Substitutions in a minibinder against a Streptomyces ester cyclase

The target was the ester cyclase of Streptomyces sp. 150FB.

Target sequence: MNDLNTGPTPDSAELRSFILEFNSAWNSHRFERAGEFYAEPFVHNGVRRDIASFHAQNINLIGAFPDWHWKIEHVVVEGDLACVLYTITGTHRGVYEGIEPTNRKFRTSELAHYRIAAGRIVESWYLYDNADLKRQLTRS

Starting binder sequence: FGFFNFDFFDDDGDDDDTKKMFRQLMSEFQEFVRLLEESGGKMPPEEVSKELAEFGADLEKALIKLMKKN

Computed backbone of the complex, before any changes:
Amino acid sequence: MNDLNTGPTPDSAELRSFILEFNSAWNSHRFERAGEFYAEPFVHNGVRRDIASFHAQNINLIGAFPDWHWKIEHVVVEGDLACVLYTITGTHRGVYEGIEPTNRKFRTSELAHYRIAAGRIVESWYLYDNADLKRQLTRS
Amino acid sequence: FGFFNFDFFDDDGDDDDTKKMFRQLMSEFQEFVRLLEESGGKMPPEEVSKELAEFGADLEKALIKLMKKN
């Protein structure tokens, strides 16, 4: 017997599509567009953020790694939650945290957890191994 | 995701605890994905939701601990 009273929340297919479009927007490096996937304000690693600060900070990242790329390895979605494992890559073309460009490539991992409400990310938590990234830039 | 936020990590002389924590989170998530795939997508939605919430809490706790070290 079908339950006529299914909840109003987006189903898993819709959430998965949201995450894929979100990833595509970030990989286009059009950060104003990527910011449209977030509520305003939103919580990012425990801190309230606005879109303007996102845009400014990501311009600096692309300055250091113009080809920075987030490849989705795994996406799990259910209810209002998503968790994603990414492989992140880039080529070191500009100053990064005081390190002059080395032209070396890096490859490492990023974990992210998102909560989505009303079609927008309201909270995100992410972590990647920046020490490993920097080690790859400066290894002998 | 994707924004230049290194204020929360002290990468100067990153210790073994930080690397272990990240590897532990990675292993936890990859094991969860493996179990989902072995189930053929038949794991109950309530269980998936519970595991996602627990993983999210673990990630959040790890980040808060890292931020307190800085």
């Amino acid at each position: 017997m079908n339950d006529l009273n299914t909840g109003p929340t987006p189903d898993s297919a819709e959430l998965r599509s949201f995450i894929l479009e979100f990833n595509s927007a970030w990989n286009s490096h059009r950060f104003e567009r990527a910011g449209e996937f977030y509520a305003e304000p939103f919580v990012h690693n425990g801190v309230r953020r606005d879109i303007a600060s996102f845009h400014a900070q990501n311009i600096n990242l692309i300055g250091a790694f113009p080809d920075w790329h987030w490849k989705i390895e795994h996406v799990v979605v259910e209810g209002d939650l998503a968790c994603v494992l990414y492989t992140i890559t880039g080529t070191h073309r500009g100053v990064y945290e005081g390190i002059e460009p080395t032209n070396r490539k890096f490859r490492t991992s990023e974990l992210a957890h998102y909560r989505i409400a009303a079609g927008r990310i309201v909270e995100s938590w992410y972590l990647y191994d920046n020490a490993d990234l920097k080690r790859q830039l400066t290894r002998s | 995701f994707g924004f230049f936020n290194f204020d929360f990590f002290d990468d100067d002389g990153d210790d073994d605890d930080t690397k272990k924590m990240f590897r532990q989170l990675m292993s936890e998530f990859q094991e969860f994905v493996r179990l989902l795939e072995e189930s053929g997508g038949k794991m109950p939605p309530e269980e998936v939701s519970k595991e996602l919430a627990e993983f999210g809490a673990d990630l959040e706790k790890a980040l808060i601990k890292l931020m307190k070290k800085n």

All structures and effects on binding described here were predicted by computation, and none was tested experimentally.

Trial 1 introduced Phe1→Gln, Asp14→Gln, Pro45→Leu and Leu63→Glu into the binder. The variant ranked far worse than the starting design, which remained the current lead. Binder Phe1 had nestled among target Phe22, Trp26, Trp70 and Tyr86, and Leu63, in the second helix, had rested on target Trp125 and Leu127. Polar side chains may have suited these hydrophobic surfaces poorly, but the variant could not be placed reliably and no single cause was established.

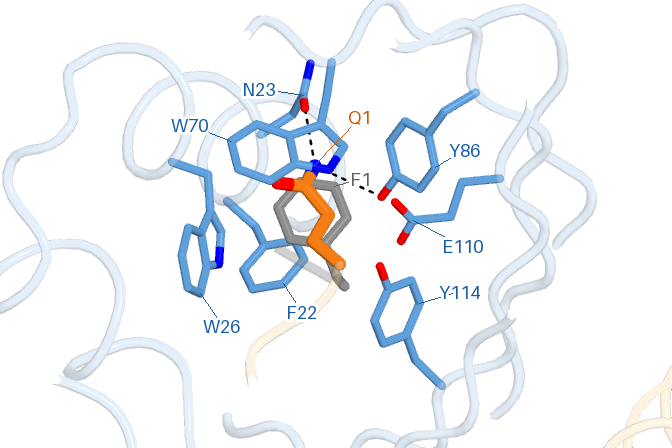
Phe1→Gln near target Phe22, Trp26, Trp70 and Tyr86, with the old side chain gray, the new one orange and target residues blue. Here and below, any dashes link polar atoms that lie close in one sampled model; only those that persist from model to model count as bonds in the text.

Trial 2 paired Phe4→Leu with Glu60→Asp and ranked far worse. In the binder's N-terminal loop, Phe4 had leaned on target Gln57, which leucine only grazed. Binder Asp60 stayed against target Trp125 and hydrogen-bonded to target His113, but kept a negative charge near target Glu123, while binder Leu52 lost its backbone hydrogen bond to His113. Either looser loop packing or the rearrangement around that histidine could have contributed.

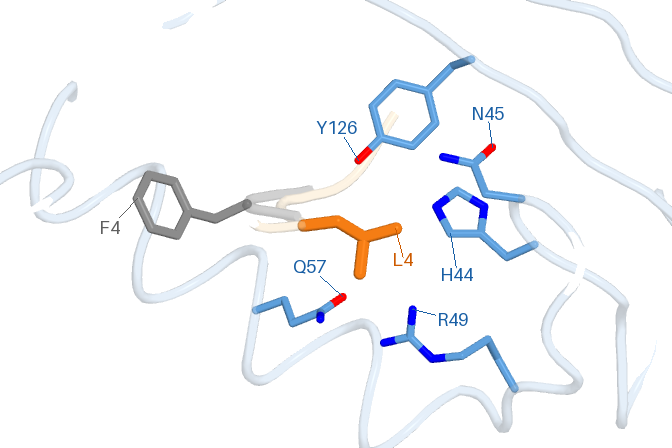
Phe4→Leu near target His44, Gln57 and Tyr126, with the old binder superimposed on the new pose.

In trial 3, Gly56→Ser and Leu66→Met left the ranking about the same. Both lay in the second helix. Ser56 packed against target His113 and made a backbone hydrogen bond with it, where glycine had hardly reached, but binder Leu52 lost its own bond to that residue, perhaps cancelling the gain. Methionine preserved leucine's contact with target Leu127.

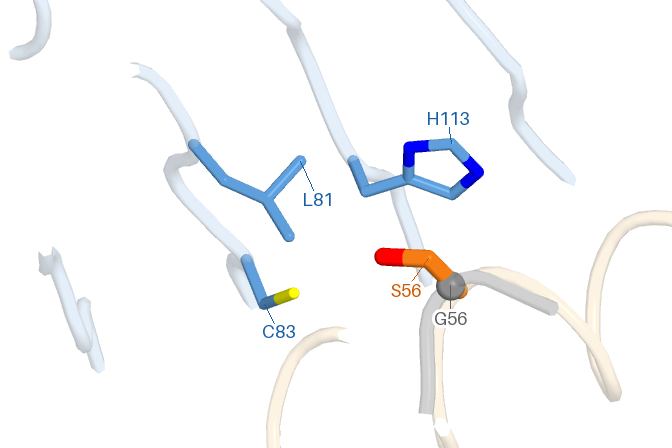
Gly56→Ser beside target Leu81, Cys83 and His113.

Trial 4, combining Phe1→Ala and Phe29→Tyr, ranked worse. Ala1 still touched target Trp26 and Trp70 and gained backbone hydrogen bonds to Glu110 and Tyr114, but no longer reached target Phe22 or Tyr86. In the first helix, Tyr29 kept phenylalanine's packing on target His74, Val76, Cys83, Leu85 and Leu111, adding hydrogen bonds to the backbone of His74 and Cys83. The new bonds may not have repaid the lost aromatic packing or the cost of burying a hydroxyl.

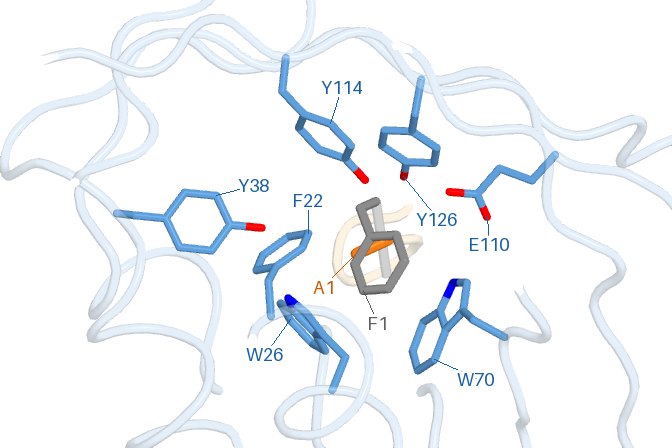
Phe1→Ala among target Phe22, Trp26, Trp70, Glu110 and Tyr114.

Trial 5 tested Phe6→Tyr with Ala53→Ser and ranked level with the current lead. Binder Phe6 had lain against target Tyr96 and Glu97, whereas tyrosine found no lasting partner, suggesting that this loop contact contributed little. Ser53, like alanine, only brushed target Leu81.

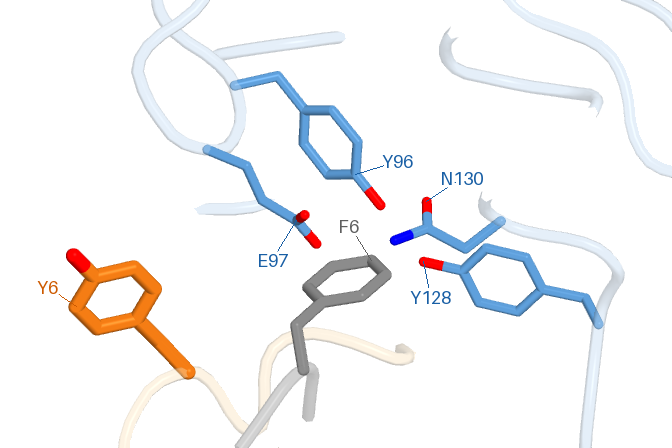
Phe6→Tyr near target Tyr96, Glu97, Tyr128 and Asn130.

Trial 6 combined Phe1→Arg, Phe6→Tyr, Phe9→Leu and Leu66→Pro, with essentially no change in rank. Arg1 left the target's aromatic cluster for Tyr126, and the other three substituted residues lost their steady contacts. This tolerance suggested that these residues were not essential anchors, and that losing Phe1 need not have caused the earlier declines.

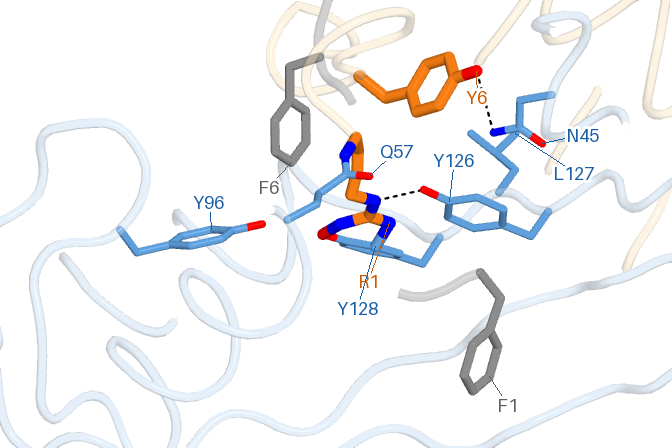
Phe1→Arg and Phe6→Tyr near target Tyr96, Tyr126 and Leu127, with the old binder superimposed on the new pose.

With Asp14→Pro and Phe29→Trp, trial 7 ranked far worse and yielded no dependable model of the complex. Binder Asp14 had scarcely met target Ala131, whereas Phe29 had sat against a largely hydrophobic patch on the target's strands. Tryptophan may have been too bulky there, although proline could also have disturbed the first helix.

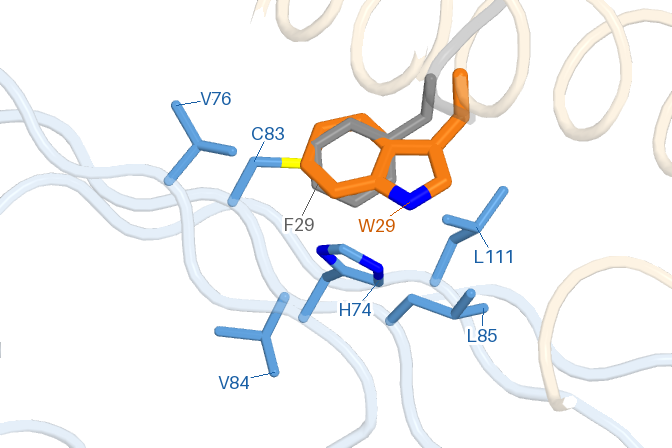
Phe29→Trp beside target His74, Val76, Cys83, Leu85 and Leu111.

Trial 8 made Phe29→Val and Met67→Tyr, and ranked far worse. The binder's placement was again uncertain. Met67 had only skimmed target Asn45, making position 29 the likelier, though unproven, cause. Valine is smaller than phenylalanine and less suited to helices, and may have left the patch around target Cys83 poorly covered.

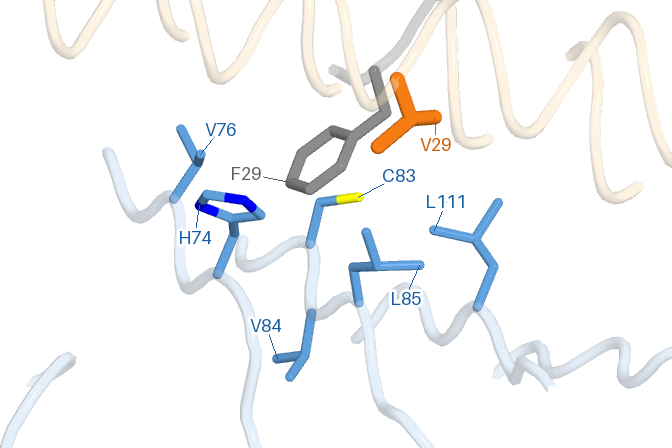
Phe29→Val beside target His74, Val76, Cys83, Leu85 and Leu111.

In trial 9, Leu63→Met and Ile64→Met made no appreciable difference to the ranking, so the starting design was still the current lead. Both methionines retained contact with target Trp125, and Met63 also kept target Leu127 and reached Asn45. This surface apparently accepted more than one hydrophobic shape.

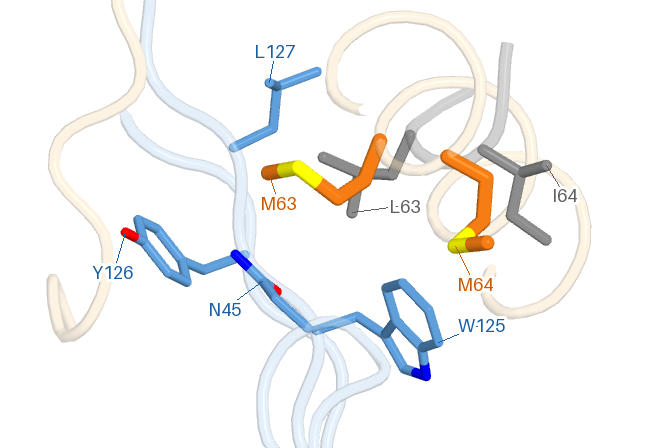
Leu63→Met and Ile64→Met near target Asn45, Trp125 and Leu127.

Trial 10 introduced Lys19→Gln and Glu60→Gln. It ranked better and became the current lead. Each original residue had faced a like charge, binder Lys19 near target Arg135 and binder Glu60 near target Glu123. Gln19 instead hydrogen-bonded to Arg135 and packed against target Asp129 and Ala131, while Gln60 stayed on target Trp125. Neutral amides plausibly relieved repulsion while remaining polar, although the two contributions were not separated.

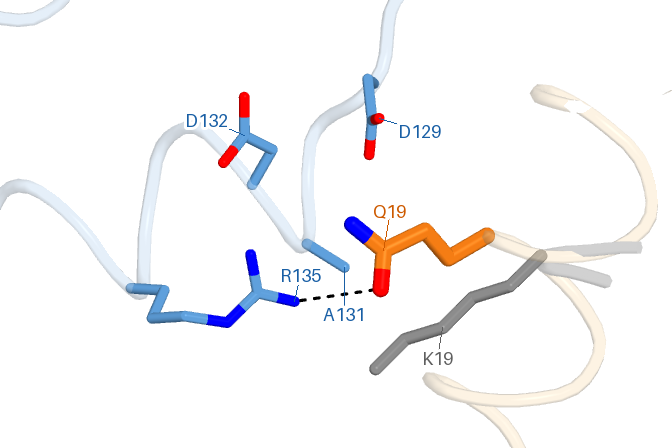
Lys19→Gln near target Asp129, Ala131, Asp132 and Arg135.

Trial 11 added Asp11→Ser, Phe22→Leu, Phe29→Tyr and Leu52→Phe, and ranked far worse than the current lead. Binder Asp11 had formed a salt bridge with target Lys134, and binder Phe22 had spanned target Ser109 to Leu111 and Leu127 to Asp129. Binder Leu52 had fitted against target Val76, Val77, Glu78 and Leu81. Reshaping three central hydrophobic residues together may have spoiled the fit, but no trustworthy pose emerged to show how.

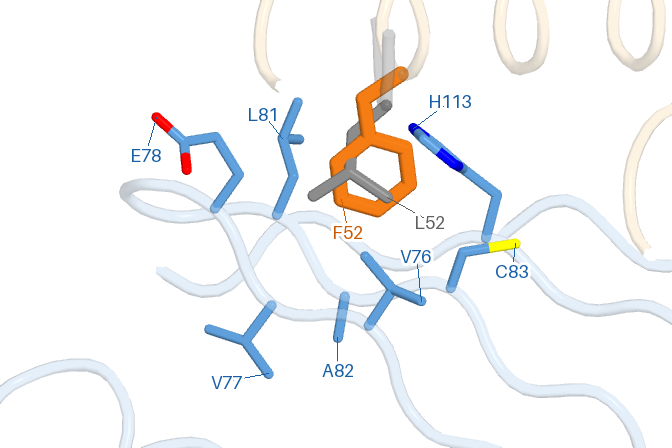
Leu52→Phe among target Val76, Val77, Glu78, Leu81 and His113.

In trial 12, Met26→Lys with Ser49→Arg ranked better, and both were carried forward. Lys26 kept methionine's contact with target Leu85 and added packing and a hydrogen bond to target Ser109, as suits a long aliphatic chain with a polar tip. Binder Ser49 had hardly reached target Glu78 and Leu81, whereas arginine lay against both and formed a salt bridge with target Asp80. Either substitution could have driven the improvement.

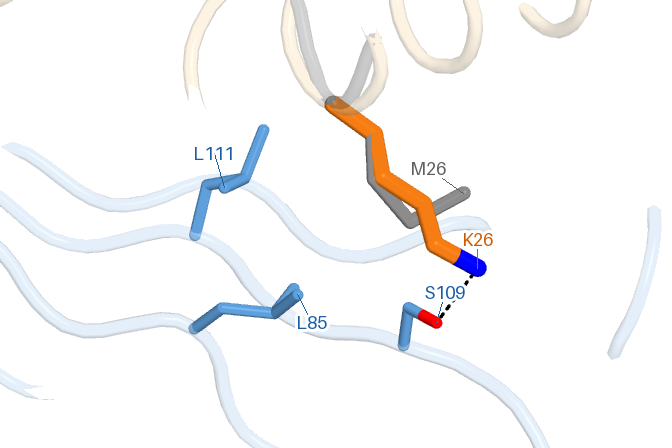
Met26→Lys beside target Leu85, Ser109 and Leu111.

Trial 13 tested Gly56→Ala and Leu66→Tyr, which ranked on a par with the current lead and were not adopted. Ala56 gained packing and a backbone hydrogen bond with target His113, while Tyr66 gave up leucine's contact with target Leu127. Binder Leu63 also lost touch with Leu127, so gains and losses may have balanced.

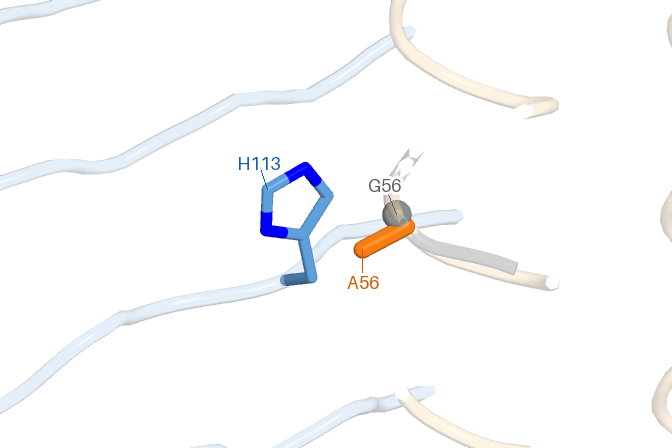
Gly56→Ala beside target His113.

The ranking was about unchanged by Arg23→Gln and Val48→Ile in trial 14. Binder Arg23 had formed a salt bridge with target Asp129 while lying near the positive target Arg135. Glutamine hydrogen-bonded to Asp129 instead, probably removing an attraction and a repulsion together. Ile48 rested on target Glu78 as valine had, and neither substitution was kept.

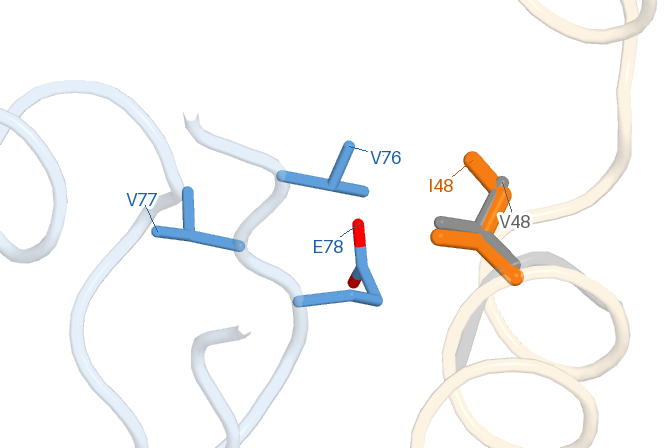
Val48→Ile near target Val76, Val77 and Glu78.

Trial 15 combined Gly56→Ala, Ala62→Ile, Leu63→Val and Leu66→Tyr. It ranked better, and all four entered the current lead. Ala56 again engaged target His113, and Tyr66 again had no stable partner. Ile62 reached target Leu127, which alanine had not, while the shorter Val63 released Leu127 but kept target Asn45 and Trp125. Comparison with trial 13 pointed to the pair at positions 62 and 63, perhaps because isoleucine covered the leucine that its neighbors had vacated.

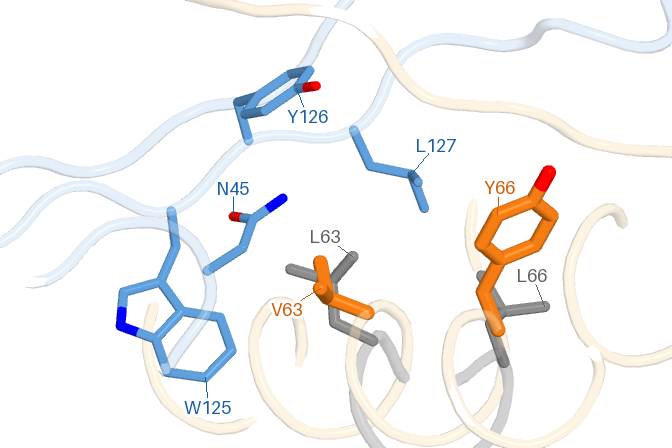
Leu63→Val and Leu66→Tyr near target Asn45, Trp125 and Leu127.

Trial 16 paired Arg23→Gln with Gln24→Ile and ranked about the same, leaving the current lead in place. Gln23 again traded the salt bridge with target Asp129 for a hydrogen bond, and binder Gln19 gained one to target Arg135. Neither residue at binder position 24 contacted the target consistently.

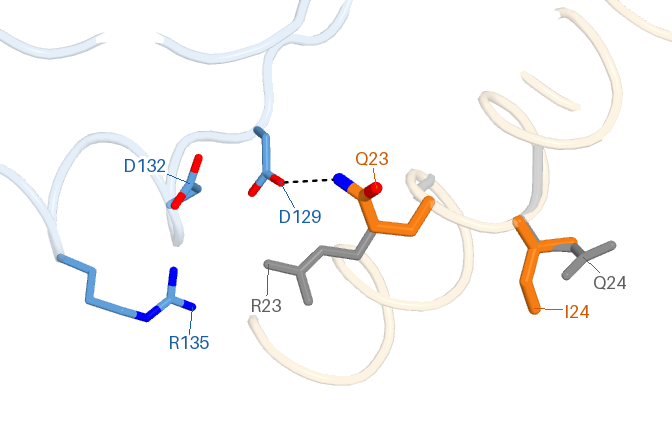
Arg23→Gln and Gln24→Ile near target Asp129, Asp132 and Arg135.

The best design overall came from trial 15 and carried Lys19→Gln, Met26→Lys, Ser49→Arg, Gly56→Ala, Glu60→Gln, Ala62→Ile, Leu63→Val and Leu66→Tyr. It ranked far better than the starting design, and its interface was predicted with confidence.

Final binder sequence: FGFFNFDFFDDDGDDDDTQKMFRQLKSEFQEFVRLLEESGGKMPPEEVRKELAEFAADLQKIVIKYMKKN

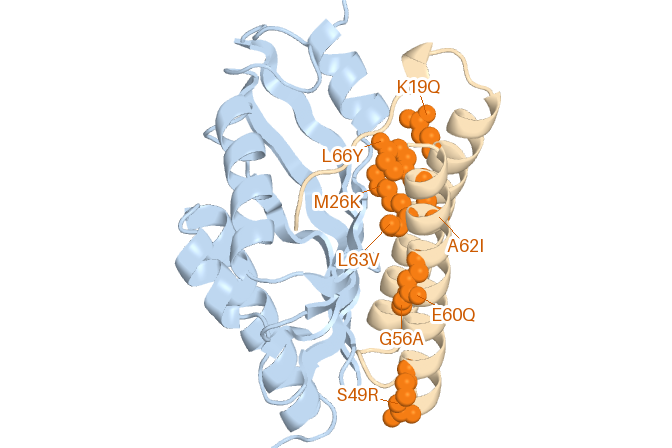
The final complex, with the target pale blue, the binder pale orange and side chains that differ from the start as orange spheres.

Taken together, the predictions favored two helices laying hydrophobic side chains across the target's strands. Binder Phe22, Phe29, Leu52, Phe55 and Leu59 formed the center, covering target Val76, Cys83, Leu85, Leu111 and their neighbors. Small Ala56 fitted against target His113, and aliphatic residues at binder positions 62 to 64 covered target Trp125 and Leu127. Around this center, the favored designs had neutral amides at binder positions 19 and 60, and long basic side chains at 26 and 49, beside target Ser109 and Glu78. Individual polar contacts varied, and the salt bridge to target Asp80 was absent from the final model.

The predictions argued against leaving a positive charge at binder position 19 together with a negative one at 60, where each faced a like charge. They also favored keeping Phe29, since every variant with tyrosine, tryptophan or valine there ranked worse or far worse, although always alongside other substitutions. The N-terminal loop appeared less important, retaining contacts only through Phe6 and Phe8, and extra hydrogen bonds did not reliably help. What the models favored was close hydrophobic packing along both helices, bordered by polar residues compatible with the target's nearby charges.